Biochemist: Which surface of the target does this antibody Fv cover?

Structural biologist: The target is a phage ABA sandwich domain-containing protein from Bacillus. The Fv lies across an acidic loop, a strand bearing aromatic side chains, and neighbouring helices that mix hydrophobic and basic residues.

Biochemist: Here is the target sequence: MRSNAVINELIQDRLFNGYKKKITPDECFELLGDIVADELAFDNDGKVVNLKNFAGEMSLALQVVEKLQKDYGLNFYLSREHDFIGLEDWCASFDEYEAWAEKPEKATCLAALKALKIR

And here is the starting Fv: VH: QVQLVESGGGVVQPGRSLRLSCAASGFRSFLYDMHWVRQAPGKGLEWVAIINALFDDKYYADSVKGRFTISRDNSKNTLHLQMNSLRAEDTAIYYCARDRHNVTDGVLGGLMDVWGQGTTVTVSS VL: QSVLTQPPSVSEAPRQRVTISCSGSSSNIGGSDVNWYQQFPGKAPKLLIYYNNKRPSGVSDRFSGSKSGTSASLAISGLQSEDEAYYYCAAWDDSSSVIVFGGGTKLTVL

In silico complex, binder last:
Amino acid sequence: MRSNAVINELIQDRLFNGYKKKITPDECFELLGDIVADELAFDNDGKVVNLKNFAGEMSLALQVVEKLQKDYGLNFYLSREHDFIGLEDWCASFDEYEAWAEKPEKATCLAALKALKIR
Amino acid sequence: QVQLVESGGGVVQPGRSLRLSCAASGFRSFLYDMHWVRQAPGKGLEWVAIINALFDDKYYADSVKGRFTISRDNSKNTLHLQMNSLRAEDTAIYYCARDRHNVTDGVLGGLMDVWGQGTTVTVSS
Amino acid sequence: QSVLTQPPSVSEAPRQRVTISCSGSSSNIGGSDVNWYQQFPGKAPKLLIYYNNKRPSGVSDRFSGSKSGTSASLAISGLQSEDEAYYYCAAWDDSSSVIVFGGGTKLTVL
């Protein structure tokens, strides 16, 4: 797994009511006082926010767990498993929606996205 | 006992179409990124296509883009490859494979932990 | 022509050690993990090494993988006749958004 950015953007968008959108140079200057980006993350009030690294920090991934349990009543499971194929990896699930990754925080966020996509 | 079984291969003339199927058992294939990989006679492995679990986004090798379509039927737990406008260079054994991880919008994949046995496609005049 | 470069063949005597190289670029091996696949003639490929250097259970510790910069290497020690197979490296290529395989290396045990 290489990029957390896409995972983090989707988590913010789908679960925490933030979003990213492309912006013009004029919009960037108005929002930030400089032209330093062509895309920014926003909250529900339209304010620029820092995109949290949910998939790269376990403490942030646990906020995803709490939000899914609160909003959807999903049961969370996380294990370090040696499966029958013989690979040892982190497995996270929200009910039946499982994902595997080398890092537990990434597995957690991927499983969350699977549960959110299907709902 | 996770298993993948390909079918639908055969001998066809250039310009014709074939549809390959891959039956998954022991896991729900819609939770996984799924690949097609082919191997021409006496040649190496060539990646063909992926379908992403998160959004059903589809990516193709340049050699098949516009001619092949990957899809899946979640109710039957099957993966498909629709191959149109077949050419002699499409002659190969076609494997389906499960990706251990998930690719999001063309980012990281390629840990193919489960492979099928392959189905042979021969395109000849 | 494969994006990842492997020698077409390597050979070595039984009980000896051989290495199979896999050369790539910053857009693939330099930025993503390398996986290795073993393929016996007439059989499907099988995952041999994942996350650059990890072995699935059931894969002998005679097999080891490594990665440095934009290159990867598969080492096989204590060579046995049953190690004769084709070996492929694979990685994600970020610049083209595809999976790239090496051209494959045929191992012959002399």
């Amino acid at each position: 797994m290489r990029s957390n950015a896409v995972i983090n953007e989707l988590i913010q968008d789908r679960l925490f009511n933030g979003y990213k959108k492309k912006i013009t140079p004029d919009e960037c200057f108005e929002l930030l006082g400089d032209i330093v980006a062509d895309e920014l993350a926003f909250d529900n009030d339209g304010k620029v926010v820092n995109l949290k690294n949910f998939a790269g920090e376990m403490s942030l991934a646990l906020q995803v767990v709490e939000k899914l349990q609160k909003d959807y009543g999903l049961n969370f499971y996380l294990s370090r498993e040696h499966d029958f194929i013989g690979l040892e990896d982190w497995c996270a699930s929200f009910d039946e929606y499982e994902a595997w990754a080398e890092k537990p925080e990434k597995a957690t966020c991927l499983a969350a996205l699977k549960a959110l996509k299907i709902r | 006992q996770v298993q993948l079984v390909e079918s639908g291969g055969g001998v066809v003339q250039p310009g014709r179409s074939l549809r390959l199927s891959c039956a998954a058992s022991g896991f729900r294939s819609f939770l996984y990124d799924m690949h097609w990989v082919r191997q021409a006679p006496g040649k190496g492995l060539e990646w063909v296509a992926i379908i992403n679990a998160l959004f059903d986004d589809k990516y193709y090798a340049d050699s098949v883009k516009g001619r092949f379509t990957i899809s899946r039927d979640n109710s039957k737990n099957t993966l498909h490859l629709q191959m149109n406008s077949l050419r002699a260079e499409d002659t190969a054994i076609y494997y389906c494979a499960r990706d251990r991880h998930n690719v999001t919008d063309g980012v990281l994949g390629g840990l193919m932990d489960v492979w099928g046995q392959g189905t042979t496609v021969t395109v000849s005049s | 022509q494969s994006v990842l470069t492997q020698p077409p063949s390597v050979s070595e005597a039984p009980r000896q050690r051989v290495t199979i190289s896999c050369s790539g670029s910053s857009s693939n091996i330099g930025g993503s993990d390398v996986n290795w696949y073993q393929q016996f003639p007439g059989k499907a490929p099988k995952l041999l090494i994942y996350y650059n250097n990890k072995r699935p259970s059931g894969v002998s510790d005679r097999f080891s993988g490594s990665k440095s910069g934009t290159s990867a290497s598969l080492a096989i020690s204590g060579l046995q006749s049953e190690d004769e197979a084709y070996y492929y490296c694979a990685a994600w290529d970020d610049s083209s958004s595809v999976i790239v395989f090496g051209g494959g290396t045929k191992l012959t045990v002399l």

I use HC and LC for its heavy and light chains, numbered sequentially along each. What is our evidence?

Structural biologist: All structures and outcomes here are computed predictions, judged at the binding interface, and none is measured.

Biochemist: The starting design is the running best. What happens with HC Tyr32Arg and HC Arg100Ile?

Structural biologist: The variant is predicted to bind far worse. HC Tyr32 originally rests against and hydrogen-bonds to target Glu98 and Trp100, while HC Arg100 forms salt bridges with target Asp83 and Asp89. Isoleucine cannot pair with those acids, but the variant cannot be placed reliably, so its contacts are unknown.

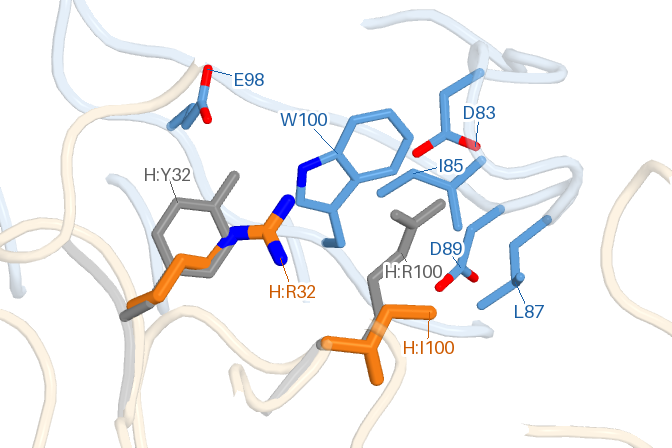
HC Arg100Ile and Tyr32Arg overlaid on the earlier pose near target Asp83, Asp89, Glu98 and Trp100, with old side chains gray, new ones orange and target residues blue. Dashes in these pictures mark polar contacts in a single prediction; only those that persist from model to model count as bonds in the text.

Biochemist: What about HC Tyr32Asn with HC Phe55Tyr?

Structural biologist: That is a far poorer predicted binder, again without a trustworthy pose. Asparagine removes the ring lying against target Trp100, and tyrosine adds a hydroxyl where HC Phe55 meets hydrophobic target Leu10. Either could contribute.

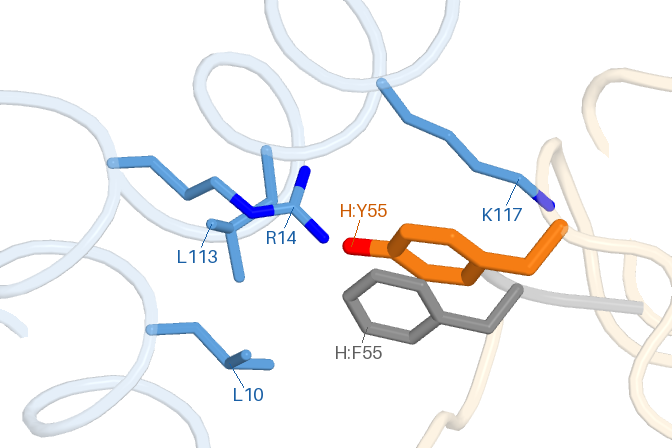
HC Phe55Tyr overlaid on the earlier pose near target Leu10, Arg14 and Leu113.

Biochemist: And HC Arg100Lys with LC Ser57Ile?

Structural biologist: The modelled interface deteriorates. Lysine keeps the salt bridge to target Asp83 but loses Asp89 and the hydrogen bond to the Leu87 backbone, suggesting that arginine's branched head matters beyond its charge. LC Ile57 touches target His82 and Gly86 but lacks serine's backbone hydrogen bond to Gly86.

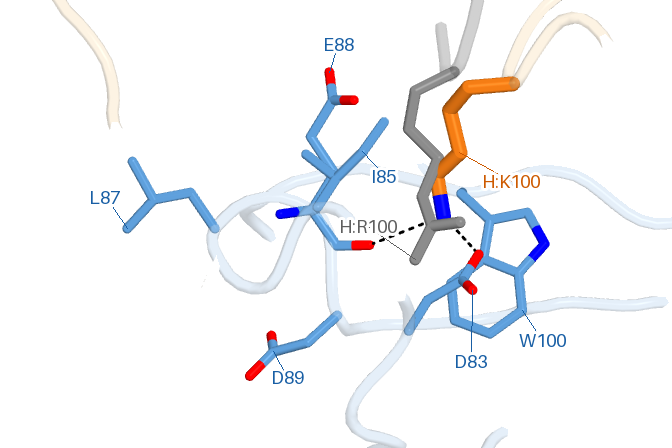
HC Arg100Lys with target Asp83, Leu87, Asp89 and Trp100.

Biochemist: The next step pairs HC Asn102Thr with HC Val107Glu. How does it fare?

Structural biologist: It is predicted to bind better and becomes the running best. Threonine retains the hydrogen bond to target Lys114 and adds packing against Leu110 and Lys114, plausibly through its methyl group. HC Val107 only grazes the target, whereas glutamate lies against target Arg2 and pairs with Lys106. The credit cannot be divided between the changes.

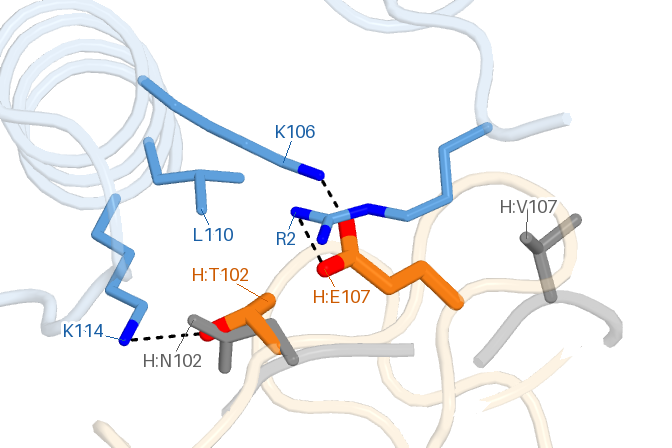
HC Val107Glu and Asn102Thr with target Arg2, Lys106, Leu110 and Lys114, the old binder overlaid on the new pose.

Biochemist: From there, what do HC Ala53Gly, Thr104Asp and Glu107Val do?

Structural biologist: Together they are predicted to be harmful. Glycine preserves the backbone hydrogen bond to target Lys117, but HC Asp104 trades target Ile7 for Arg2, and valine gives up the Lys106 salt bridge. HC Thr102 also loses its hydrogen bond to target Lys114.

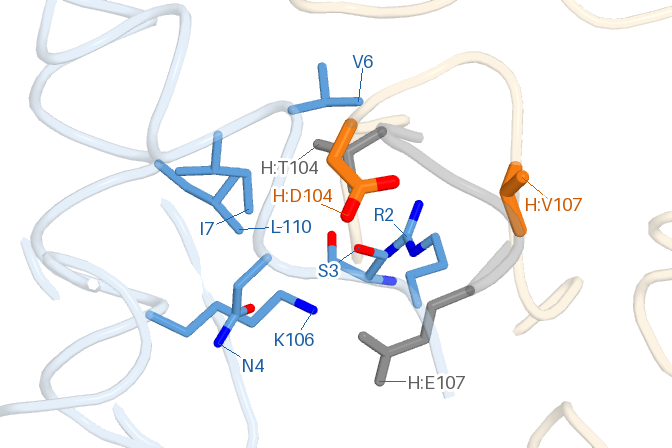
HC Thr104Asp and Glu107Val with target Arg2, Val6, Ile7 and Lys106.

Biochemist: How about HC Ala53Leu with LC Tyr51Arg?

Structural biologist: This is expected to be a weaker binder. Leucine keeps the backbone bond to target Lys117, and arginine turns tyrosine's hydrogen bond with target Asp89 into a salt bridge. However, packing against Asp89 goes, and HC Tyr32 loses hold of target Glu98, which may outweigh the new charge pair.

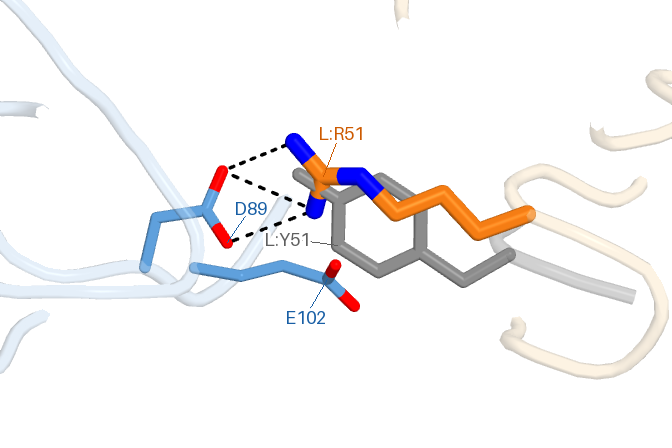
LC Tyr51Arg with target Asp89 and Glu102.

Biochemist: What follows from HC Phe30Tyr, HC Tyr32His and LC Ser57Gly?

Structural biologist: The design is predicted to bind worse. Either ring at HC position 30 only skims the target. HC His32 stays against target Trp100 but loses Glu98 and tyrosine's hydrogen bonds, so a ring alone seems insufficient. LC Gly57 keeps the backbone bond to target Gly86 without the packing.

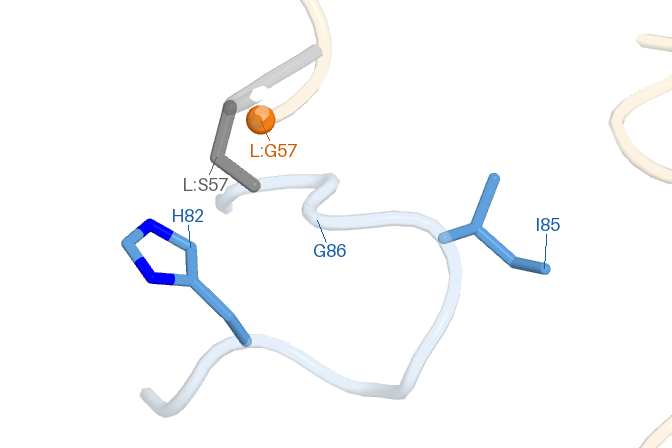
LC Ser57Gly with target His82, Ile85 and Gly86.

Biochemist: And HC Arg28Lys with HC Glu107Gly?

Structural biologist: The pair is predicted to be harmless, with no gain, so the running best stays. The respective salt bridges to target Glu96 and Lys106 disappear, while HC Arg100 regains one with target Asp89, a contact that varies between models. Perhaps that compensates, or perhaps the lost bridges contribute little.

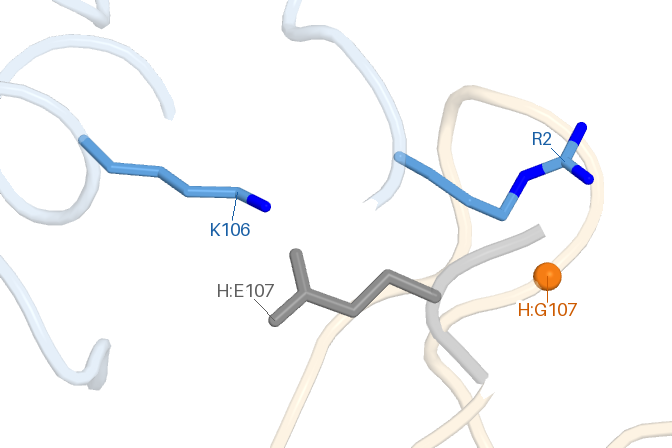
HC Glu107Gly with target Arg2 and Lys106.

Biochemist: What does a step with HC Thr104Leu and LC Trp92Phe give?

Structural biologist: A better predicted binder, and the new running best. HC position 104 moves its contact from target Ile7 to Val6, where leucine plausibly suits the hydrophobic helix surface. LC Phe92 just brushes target Arg2, while tryptophan has no stable contact. Elsewhere, HC Leu54 recovers a backbone bond to target Lys117 and HC Arg100 its bridge to target Asp89, though HC Glu107 loses target Lys106.

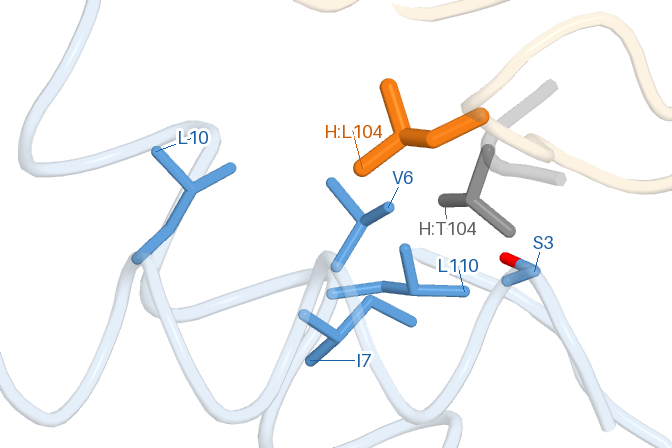
HC Thr104Leu with target Ser3, Val6, Ile7 and Leu10.

Biochemist: Next come HC Leu31Asn, Phe55Asp and His101Trp. What is the result?

Structural biologist: Predicted binding is about the same, so none is carried forward. Asparagine adds hydrogen bonds to the target backbone at Glu96 and Glu98. Tryptophan keeps histidine's bond to target Asp89 and spreads onto Ala101 and Glu102. Aspartate, however, abandons phenylalanine's contact with target Leu10, so gains and losses may cancel.

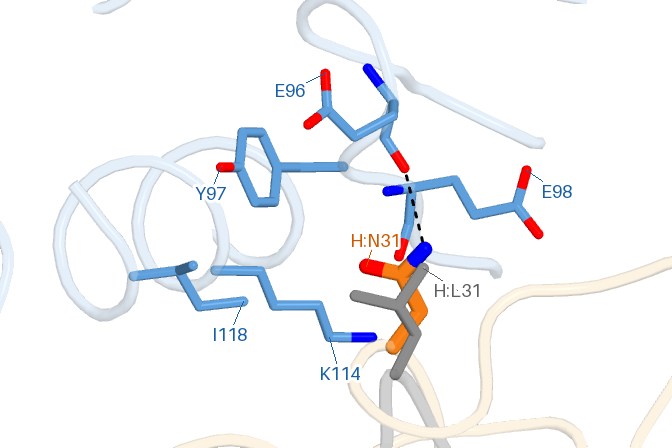
HC Leu31Asn with target Glu96, Tyr97, Glu98 and Lys114.

Biochemist: What if HC Leu31Asn comes with HC Asp56Glu and Leu104Val?

Structural biologist: The modelled interface improves, making this the running best. HC Asn31 keeps leucine's contacts with target Tyr97 and Lys114, and its amide bonds to the backbone of Glu96 and Glu98, which leucine's side chain cannot do. The compact HC Val104 nestles against target Ser3 and Ile7 as well as Val6. HC Glu56 loses aspartate's salt bridge to target Lys117. The new contacts may explain the gain, but no change is isolated.

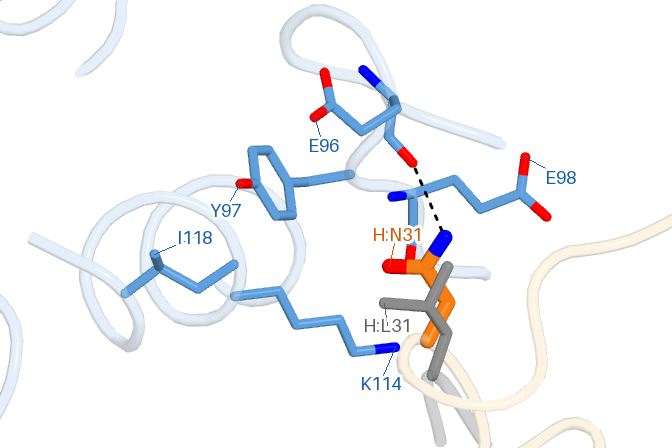
HC Leu31Asn beside target Glu96, Tyr97, Glu98, Lys114 and Ile118.

Biochemist: On that background, how do HC Tyr32Arg and LC Ser95Asn fare?

Structural biologist: They are predicted to be harmful. Arginine still lies against target Trp100, but tyrosine's hydrogen bonds are gone, and no salt bridge to Glu98 replaces them despite the opposite charges. LC position 95 has no consistent contact either way, so the HC change is the likelier cause.

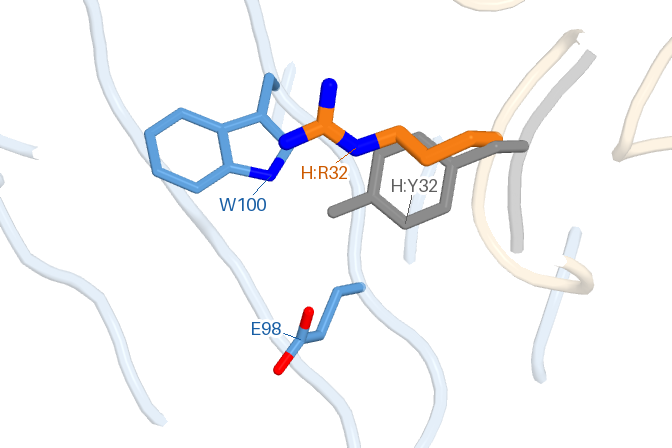
HC Tyr32Arg with target Glu98 and Trp100.

Biochemist: And HC Tyr32Thr with HC Leu54Glu?

Structural biologist: That is expected to be a much weaker binder, and the Fv shifts on the target. Threonine retains only the packing against target Trp100. Glutamate stays beside target Lys114 but leaves Leu113, probably a poor partner for a charge. HC Phe55 also comes off target Leu10, and HC Thr102 off target Leu110.

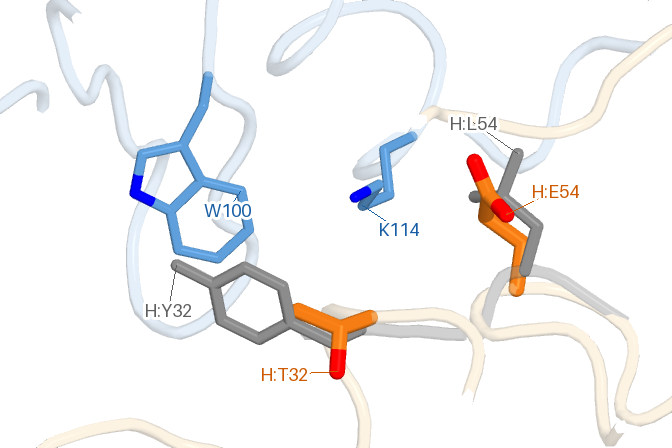
HC Leu54Glu and Tyr32Thr with target Trp100 and Lys114, the old binder overlaid on the new pose.

Biochemist: What about HC Val104Arg with LC Ser57Leu?

Structural biologist: The modelled interface deteriorates sharply. Arginine leaves valine's site on target Ser3, Val6 and Ile7 to pair with Glu102, and the backbone bond from LC position 57 moves from target Gly86 to Ile85. The Fv is displaced and HC Tyr32 loses its hydrogen bonds. The new salt bridge apparently cannot repay that disruption.

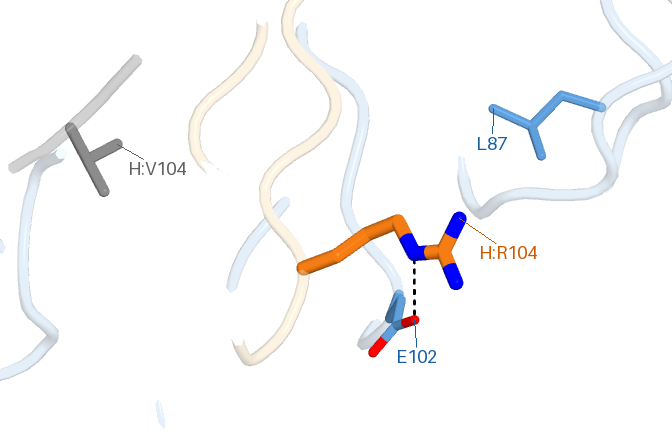
HC Val104Arg with target Leu87 and Glu102, the old binder overlaid on the new pose.

Biochemist: How does the step with HC Tyr32Ala, Leu54Tyr and Asp113Val turn out?

Structural biologist: It is predicted to bind far worse, in an altered pose. Alanine no longer reaches target Glu98 or Trp100, and HC Tyr54 exchanges target Leu113 for Tyr97. HC Val113 removes a negative charge near target Asp83 and touches Phe84 as well as Ile85. That looks chemically sensible, but any benefit is hidden in this combination.

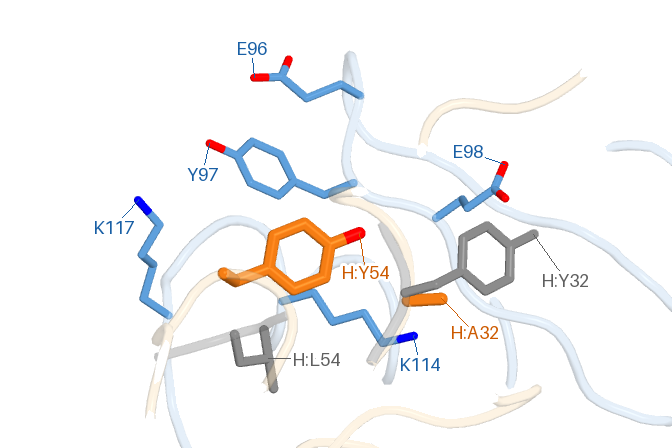
HC Leu54Tyr and Tyr32Ala with target Tyr97, Glu98 and Lys114, the old binder overlaid on the new pose.

Biochemist: And HC Asn31Ser, HC Arg98Pro and LC Tyr50His?

Structural biologist: They give a far poorer predicted binder. Serine keeps the bond to the target Glu98 backbone but loses Glu96 and Tyr97. Proline removes a salt bridge to target Asp83 and may distort the base of the third HC binding loop. LC His50 still touches target Leu87 but lacks tyrosine's bond to the Glu88 backbone.

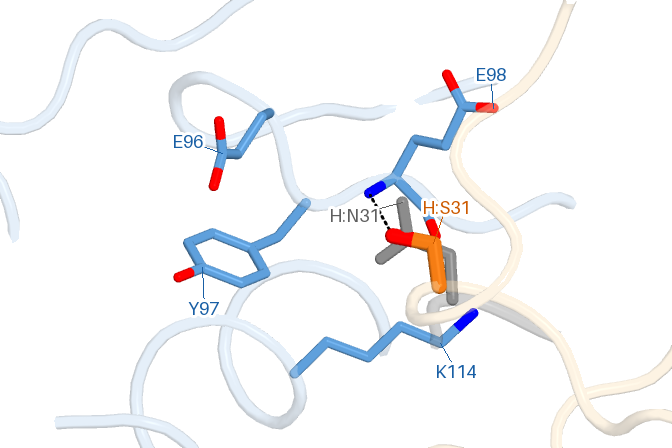
HC Asn31Ser with target Glu96, Tyr97, Glu98 and Lys114.

Biochemist: Which design is best overall?

Structural biologist: The one carrying HC Leu31Asn, Asp56Glu, Asn102Thr, Thr104Val and Val107Glu, plus LC Trp92Phe. It is predicted to bind far better than the start, with a confidently modelled interface. Its sequence is: VH: QVQLVESGGGVVQPGRSLRLSCAASGFRSFNYDMHWVRQAPGKGLEWVAIINALFEDKYYADSVKGRFTISRDNSKNTLHLQMNSLRAEDTAIYYCARDRHTVVDGELGGLMDVWGQGTTVTVSS VL: QSVLTQPPSVSEAPRQRVTISCSGSSSNIGGSDVNWYQQFPGKAPKLLIYYNNKRPSGVSDRFSGSKSGTSASLAISGLQSEDEAYYYCAAFDDSSSVIVFGGGTKLTVL

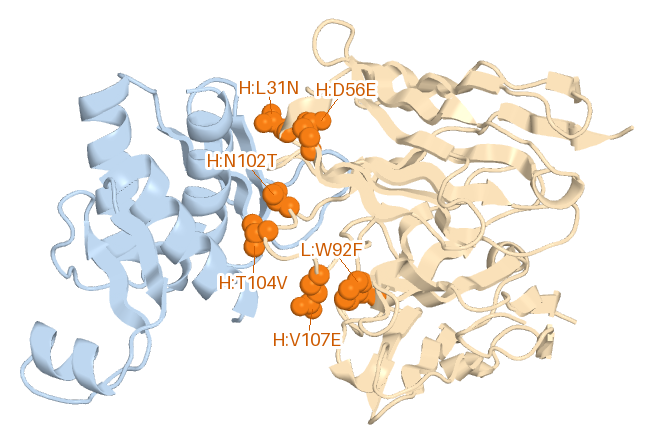
The whole final complex, with the target pale blue, the binder pale orange and side chains that differ from the start as orange spheres.

Biochemist: So what does this target want from a binder?

Structural biologist: Every step combines changes, so preferences at single positions are inferences. Along the target strand, the predictions favor tyrosine at HC 32, packing and hydrogen-bonding with target Glu98 and Trp100; every variant replacing it is a poorer predicted binder. Beside it, they favor asparagine at HC 31 to engage the target backbone.

At the acidic loop, they favor arginines at HC 98 and 100 facing target Asp83, the latter also reaching Asp89. LC Tyr50 and Ser57 hold the target stretch from Gly86 to Glu88.

On the helices, they favor hydrophobic contact: HC Leu54 on target Leu113, HC Phe55 on target Leu10, and a compact nonpolar residue at HC 104 on target Val6 and Ile7. Threonine at HC 102 supplies both packing and a hydrogen bond to target Lys114.

The predictions argue against charges at HC 54 or 104, proline at HC 98, and gaining a salt bridge at the expense of the existing packing and hydrogen bonds.